User: The target is a DUF2635 domain-containing protein from Burkholderiales.

Target sequence: MKIKPAPGLKVRDPVTKQFIGDEHEADERDLYWHCRLRDGDVVPADSQEEPVDPVTSRNSGAKA

Starting antibody Fv, with heavy (HC) and light (LC) chains each numbered sequentially: VH: EVQLQQSGVELVRAGSSVKMSCKASGYTFTDSLINWVKQRPGQGLEWIGYNFLRFDITAYNEKFKGKTTLTVDKSSSTAYMQLRSLTSEDSAVYFCARMDLLPGNEWTMYWGQGTTLTVSS VL: DIQMTQIPSSLSASLGDRVSISCRASQDIADMLNWYQQKPDGTIKLLIYFASRLQSGVPSRFSGSGSGTDYSLTISNLEQEDIATYFCQQLANRTGTFGGGTKLEIK

Predicted complex (target, then binder):
Amino acid sequence: MKIKPAPGLKVRDPVTKQFIGDEHEADERDLYWHCRLRDGDVVPADSQEEPVDPVTSRNSGAKA
Amino acid sequence: EVQLQQSGVELVRAGSSVKMSCKASGYTFTDSLINWVKQRPGQGLEWIGYNFLRFDITAYNEKFKGKTTLTVDKSSSTAYMQLRSLTSEDSAVYFCARMDLLPGNEWTMYWGQGTTLTVSS
Amino acid sequence: DIQMTQIPSSLSASLGDRVSISCRASQDIADMLNWYQQKPDGTIKLLIYFASRLQSGVPSRFSGSGSGTDYSLTISNLEQEDIATYFCQQLANRTGTFGGGTKLEIK
């Protein structure tokens, strides 16, 4: 799956230690990338939506 | 509230196999990792592997590949670990631990009470 | 596989002290790290998840910090109930490696 950071964010690939670009290949079934996608820190590379800073997850509901 | 109930104490002969269970009470949640952990007397925690329920992924510590099989029966909310070709090195307490992946990087963990395995010659 | 180095292996401190325990990963684990407490009776509970987030019901004197390869658990104002062995676990790259553990005693 090709992904990119959500607008206004920098996201690092934990394997390469590099910030990802706008066409980063990631395994959406990997624990790290699954959590980033579910929380909205990254989006599909073909996404045209622009999440604003206060909302980062489609299923957000903080527990603490 | 989720609770993990592990199967009881096992006393088995060297060279045999054993299959132990870990049953979750409460709700079923599929965005979870079911970890299995070994602890020998006086030793630290050793990761065996996990099942990632959402994607039906099984991950193993390389040391335990060929030694273990990790499975899940989602309909009964029960995880299983089979150990084969038992030796005295397999005598330990074995824990299961369920980690639920909630939105916002909110993780919750439930630990079983442990299953004591004693391998006799 | 990712190696986890946890130091110290044992620690002796006084009531009210502040102590820190370190875990270092052999590669960047992107905060995919939990801290656990194992009481002398063998029971285990999660203290900190995702490197720095306090589990519900855990006293705020516990805190986690770090990023990349270097992570720490800090316990402030030590209490008698904190006598335990502490472990980190990383969860990156379809692995779940534990640190070697830190046995904490109160003198």

Advisor: All structures and binding outcomes here are a model's predictions, and none comes from an assay.

User: What happens with HC F52W and HC L53P?

Advisor: HC Phe52 rests against target Leu31 and His34, while HC Leu53 has no stable contact. The pair is predicted to diminish binding, so the starting design remains the parent sequence. The candidate has no reliable pose. Tryptophan may crowd the site, or proline may distort the loop.

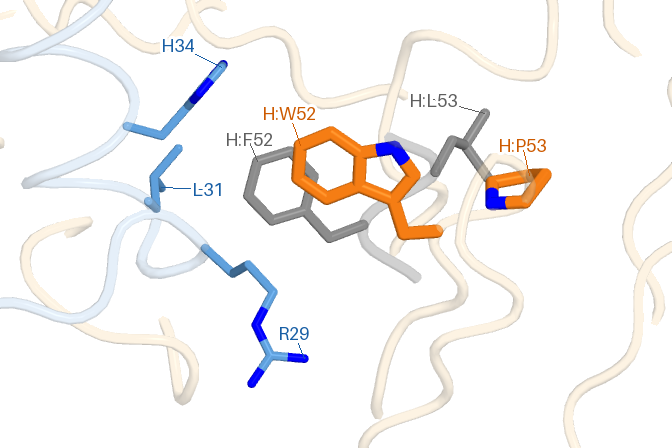
HC F52W and L53P overlaid on the parent pose, with old side chains gray, new ones orange, and target Arg29, Leu31 and His34 blue. Dashes in these pictures mark polar contacts in a single prediction; the discussion ignores those that don't recur across predictions.

User: How about LC A30V with LC R94V?

Advisor: LC Ala30 touches target Pro14 and Tyr32. LC Arg94 forms a salt bridge with target Asp27 but also lies near the like charge of target Arg29. This candidate is computed to be unfavorable and is dropped. It cannot be placed with confidence; losing the salt bridge could matter, but the two effects are not separated here.

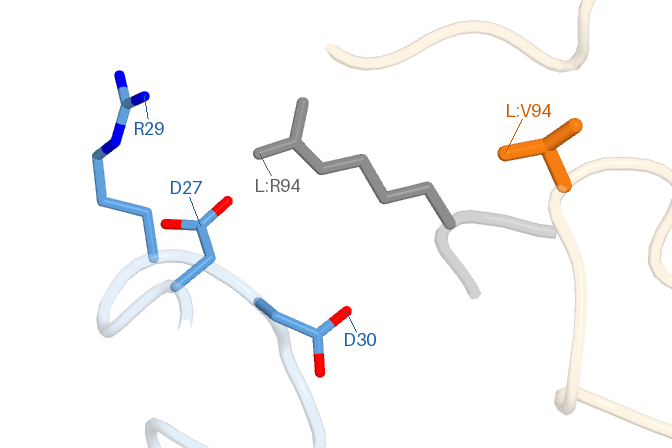
LC R94V overlaid on the parent pose near target Asp27, Arg29 and Asp30.

User: What do HC G104P and HC N105R do?

Advisor: Both original CDR-H3 residues hydrogen-bond through their backbones to target Asp39, and HC Asn105 also bonds to target Arg36. The modelled interface improves, making this the parent sequence.

HC Arg105 packs against and hydrogen-bonds to target Asp39 and adds a salt bridge to target Asp41. HC Pro104 only grazes target Asp39, and HC Leu101 gains contact with target Cys35. A positive charge plausibly suits this acidic patch, and proline may stiffen the loop.

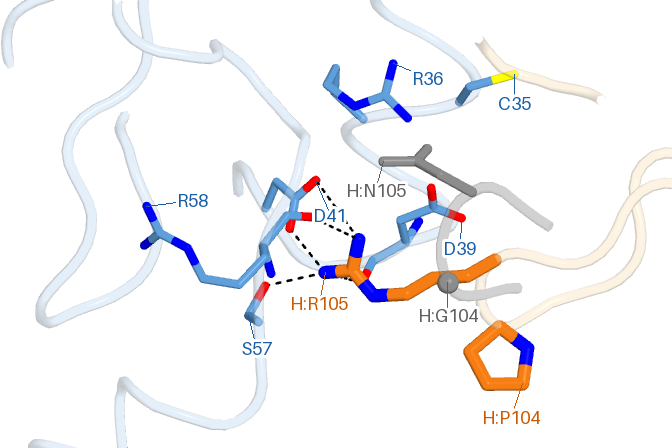
HC G104P and N105R with target Cys35, Arg36, Asp39 and Asp41.

User: And HC P103K together with LC A30V?

Advisor: HC Pro103 lies against target Arg38, and LC Ala30 against target Pro14 and Tyr32. These substitutions are predicted to boost binding, and both are carried forward.

LC Val30 keeps alanine's contacts and reaches target Arg12, while the HC Lys103 backbone bonds to target Arg38. Elsewhere, LC Asp28, Phe50 and Arg53 gain interactions with target Lys17, Tyr32 and Asp41, respectively, although HC Asp31, HC Arg105 and LC Arg94 lose salt bridges. Fuller packing by valine or a freer heavy-chain loop could explain the gain.

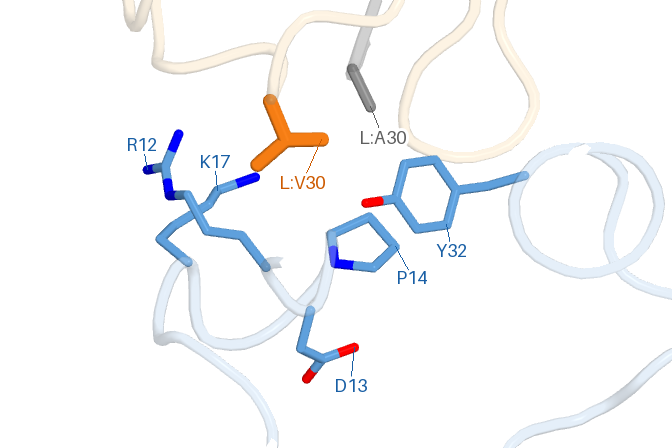
LC A30V among target Arg12, Asp13, Pro14, Lys17 and Tyr32.

User: What follows from HC Y50N and LC R53T?

Advisor: HC Tyr50 brushes target Leu31. LC Arg53 forms salt bridges with target Asp39 and Asp41, despite sitting near target Arg36. The modelled interface deteriorates sharply, and the parent sequence stays. No dependable pose emerges. Threonine cannot supply the charge that matched the acidic patch, and removing the aromatic ring may add to the cost.

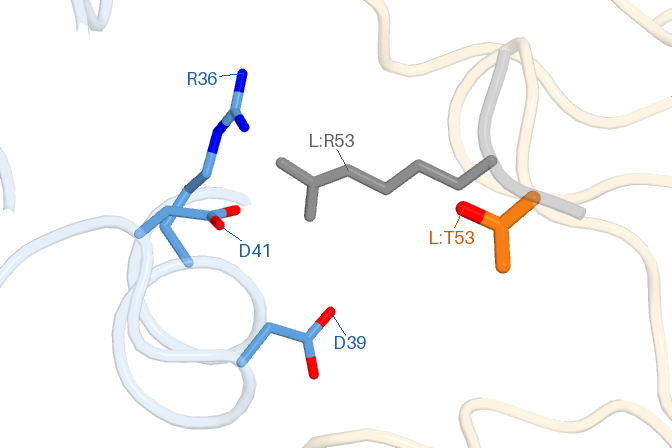
LC R53T overlaid on the parent pose beside target Arg36, Asp39 and Asp41.

User: How does a candidate with HC E106Y and LC V30D fare?

Advisor: The HC Glu106 backbone bonds to target Arg38, and LC Val30 nestles among target Arg12, Pro14 and Tyr32. The combination is computed to be strongly unfavorable and is set aside. Its binding geometry is uncertain. Burying aspartate against proline and tyrosine rings is probably costly, though the new heavy-chain tyrosine may also disturb its loop.

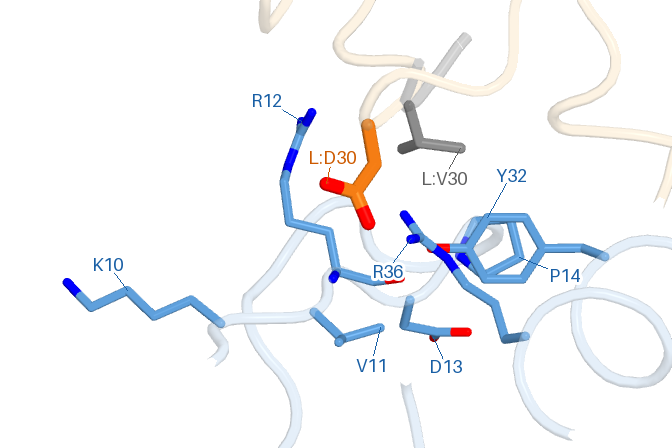
LC V30D overlaid on the parent pose near target Arg12, Pro14, Tyr32 and Arg36.

User: What about HC L101F and HC P104M?

Advisor: Both parent residues meet target Arg38, HC Leu101 through a backbone hydrogen bond and HC Pro104 through packing. The pair is predicted to diminish binding, so neither is kept.

HC Phe101 retains that bond and touches target Leu31, His34, Cys35 and Arg38, while HC Met104 reaches target Asp39 and Gly40. A backbone bond to target Arg38 passes from HC Lys103 to HC Leu102, and LC Asp28 loses its salt bridge to target Arg12 and its bond to target Lys17. The added bulk may buy local packing at the light chain's expense.

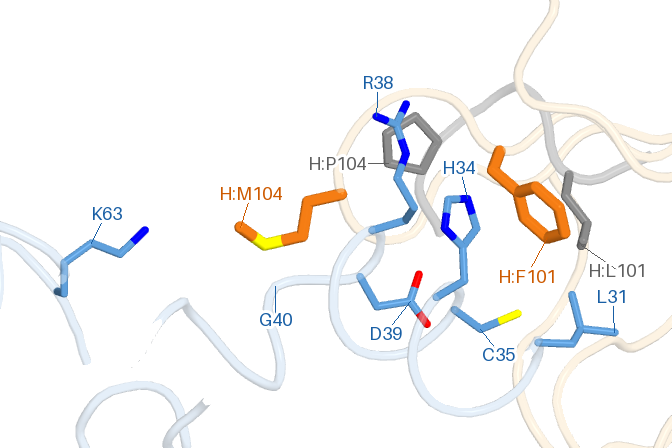
HC L101F and P104M with target Leu31, His34, Cys35, Arg38, Asp39 and Gly40.

User: What does HC F52W do alone?

Advisor: HC Phe52 still sits against target Leu31 and His34. With tryptophan, the modelled interface deteriorates greatly, so phenylalanine stays. There is no trustworthy pose, but both candidates carrying this substitution lose ground, suggesting that this spot on the helix has little room for a larger ring.

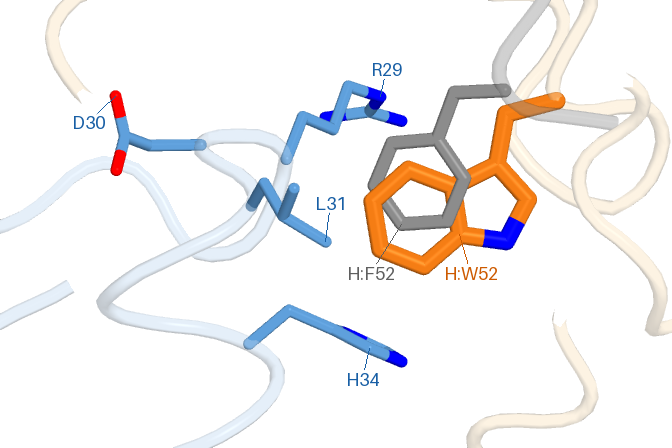
HC F52W beside target Arg29, Asp30, Leu31 and His34.

User: And LC M32I?

Advisor: LC Met32 contacts target Leu31 and Tyr32. Isoleucine is predicted to diminish binding severely and is not adopted. The complex is too uncertain to read new contacts from. Both residues are hydrophobic, so shape is the likely issue: flexible, unbranched methionine may fit where a side chain branched near the backbone cannot.

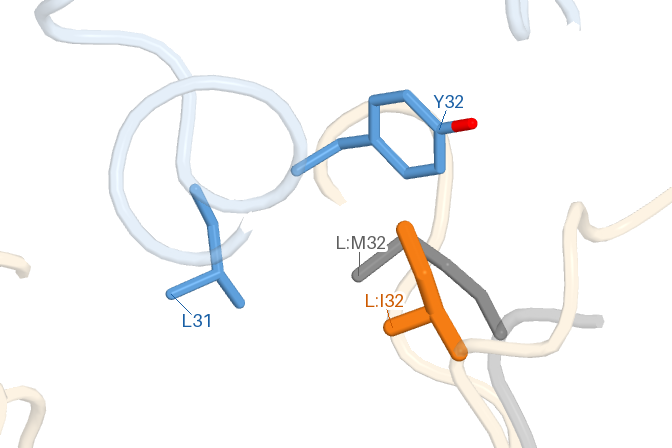
LC M32I overlaid on the parent pose at target Leu31 and Tyr32.

User: What happens with LC D28A plus LC M32T?

Advisor: LC Asp28 forms a salt bridge with target Arg12 and meets target Lys17 through packing and a backbone bond. LC Met32 covers target Leu31 and Tyr32. This candidate is computed to be highly unfavorable, leaving the parent sequence in place. It finds no convincing pose. Alanine removes a complementary charge and threonine is short and branched, so either could be responsible.

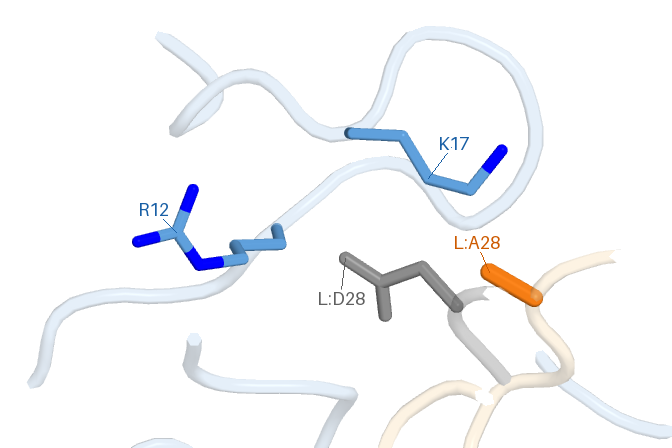
LC D28A with target Arg12 and Lys17.

User: How does LC F50N compare?

Advisor: LC Phe50 leans on target Tyr32. The modelled interface deteriorates markedly, and the substitution is discarded. The candidate's placement is unresolved, but a small polar amide probably cannot replace the broad nonpolar face of the ring.

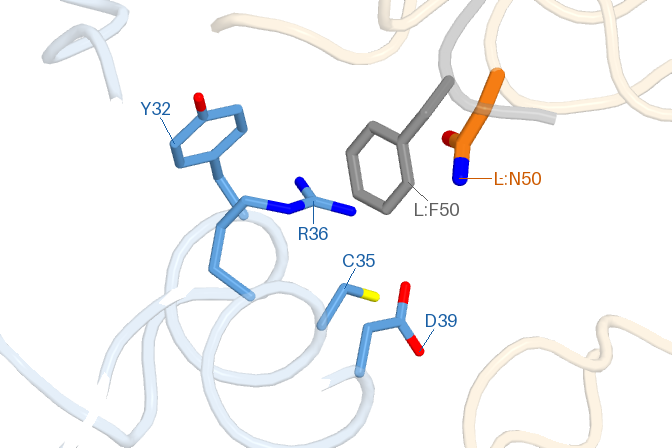
LC F50N near target Tyr32, Cys35, Arg36 and Asp39.

User: What about LC A92L?

Advisor: LC Ala92, in CDR-L3, makes no consistent target contact. Leucine is predicted to boost binding and joins the parent sequence.

It reaches target Pro14 and Tyr32, probably extending the hydrophobic packing that LC Val30 provides on the same residues. HC Asp31 regains its salt bridge with target Arg38, and the HC Leu102 backbone bonds to that arginine, while HC Arg105 loses a bond to the backbone of target Asp39.

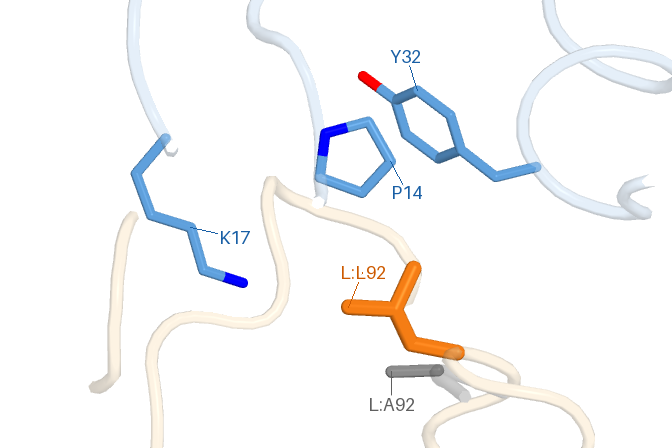
LC A92L with target Pro14, Lys17 and Tyr32, the earlier binder overlaid on the candidate's pose.

User: And its neighbor, LC N93K?

Advisor: LC Asn93 has no lasting contact with the target. The substitution is computed to be very unfavorable and is left out. Lysine finds no steady partner either, and LC Leu92 loses contact with target Tyr32. An indirect effect on loop shape is possible, though the contacts hardly explain so large a drop.

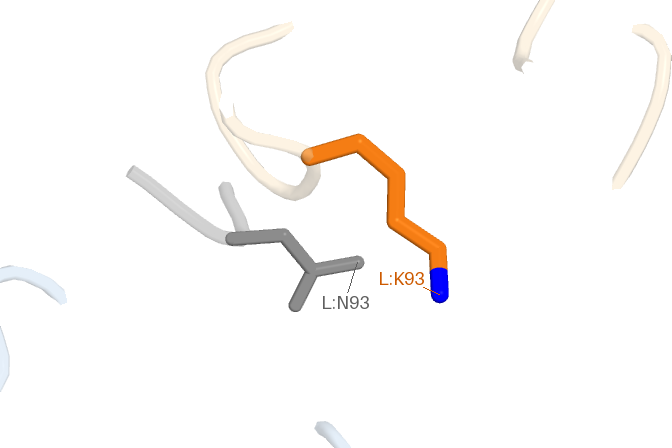
LC N93K, with no target residue near enough to draw.

User: What does HC R54Y change?

Advisor: HC Arg54 only skims target His34. Predicted binding is essentially unchanged, so the parent sequence keeps arginine. Tyrosine packs against that histidine, and HC Arg105 recovers its salt bridge with target Asp41. Why these additions bring no clear benefit is not evident from the contacts.

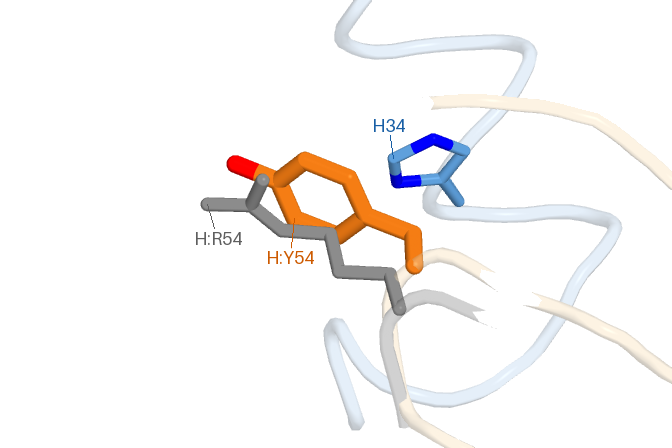
HC R54Y beside target His34.

User: How does LC R94V fare on its own?

Advisor: In the present parent sequence, LC Arg94 has no persistent target contact. Valine is nevertheless predicted to diminish binding greatly and is not retained.

It makes no steady contact itself. HC Asp31 loses its bonds to target His34 and Arg38, and HC Phe55 leaves target Glu28, although HC Glu106 gains a backbone bond to target Arg38 and LC Val30 reaches target Lys17. The arginine may help set the orientation of the binding loops. This also suggests that LC R94V burdened its earlier pairing with LC A30V.

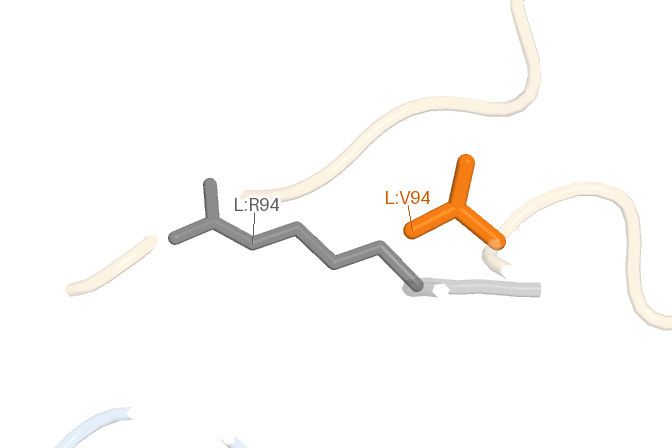
LC R94V, with no target residue within drawing distance.

User: What happens with LC D28I?

Advisor: LC Asp28 still pairs with target Arg12 and holds target Lys17 by packing and a backbone bond. The modelled interface deteriorates steeply, so aspartate remains. No pose is well supported. Isoleucine, like alanine earlier, offers no negative charge to these basic residues, which is the likely cost.

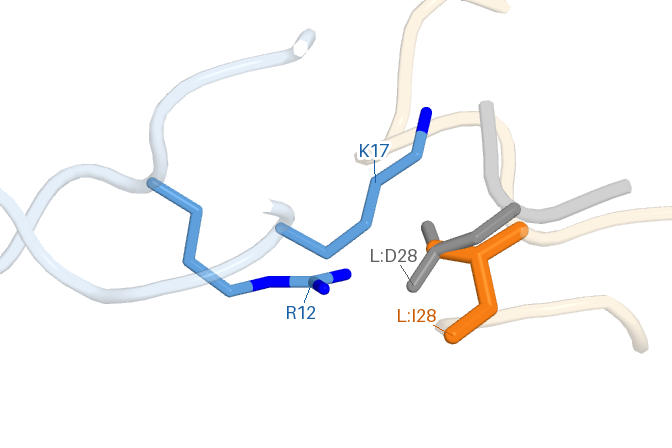
LC D28I overlaid on the parent pose near target Arg12 and Lys17.

User: Which design is best overall, and what does this target want from a binder?

Advisor: The best carries HC P103K, G104P and N105R with LC A30V and A92L. Together they are predicted to boost binding greatly over the start, and the interface is modelled with confidence.

Final sequence: VH: EVQLQQSGVELVRAGSSVKMSCKASGYTFTDSLINWVKQRPGQGLEWIGYNFLRFDITAYNEKFKGKTTLTVDKSSSTAYMQLRSLTSEDSAVYFCARMDLLKPREWTMYWGQGTTLTVSS VL: DIQMTQIPSSLSASLGDRVSISCRASQDIVDMLNWYQQKPDGTIKLLIYFASRLQSGVPSRFSGSGSGTDYSLTISNLEQEDIATYFCQQLLNRTGTFGGGTKLEIK

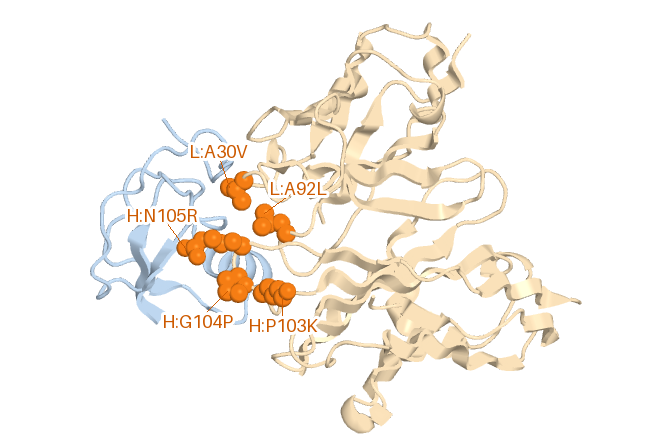
The final complex, with the target pale blue, the binder pale orange and side chains that differ from the start as orange spheres.

The predictions favor closely fitted hydrophobic side chains along the target's helix: phenylalanine at HC 52 against target Leu31 and His34, methionine at LC 32 against target Leu31 and Tyr32, and phenylalanine at LC 50 against target Tyr32 and Cys35. LC Val30 and Leu92 extend this cover to target Pro14, with leucine the only retained substitution whose benefit is seen in isolation.

Around that core, they favor complementary charges: LC Asp28 by target Arg12 and Lys17, HC Asp31 by target Arg38, and LC Arg53 by target Asp39 and Asp41. The backbones of HC 101, 102, 103 and 105 hydrogen-bond to target Arg38, so CDR-H3 shape probably matters, while HC Trp107 meets target Cys35 and Asp39.

They argue against a larger ring at HC 52, branching near the backbone at LC 32, a small polar residue at LC 50 and loss of the acid at LC 28. Paired substitutions also cast doubt on an acid at LC 30, a neutral residue at LC 53 and extra bulk at HC 101 and 104. Finally, the predictions favor keeping LC Asn93 and Arg94, which appear to support the interface without steadily touching the target.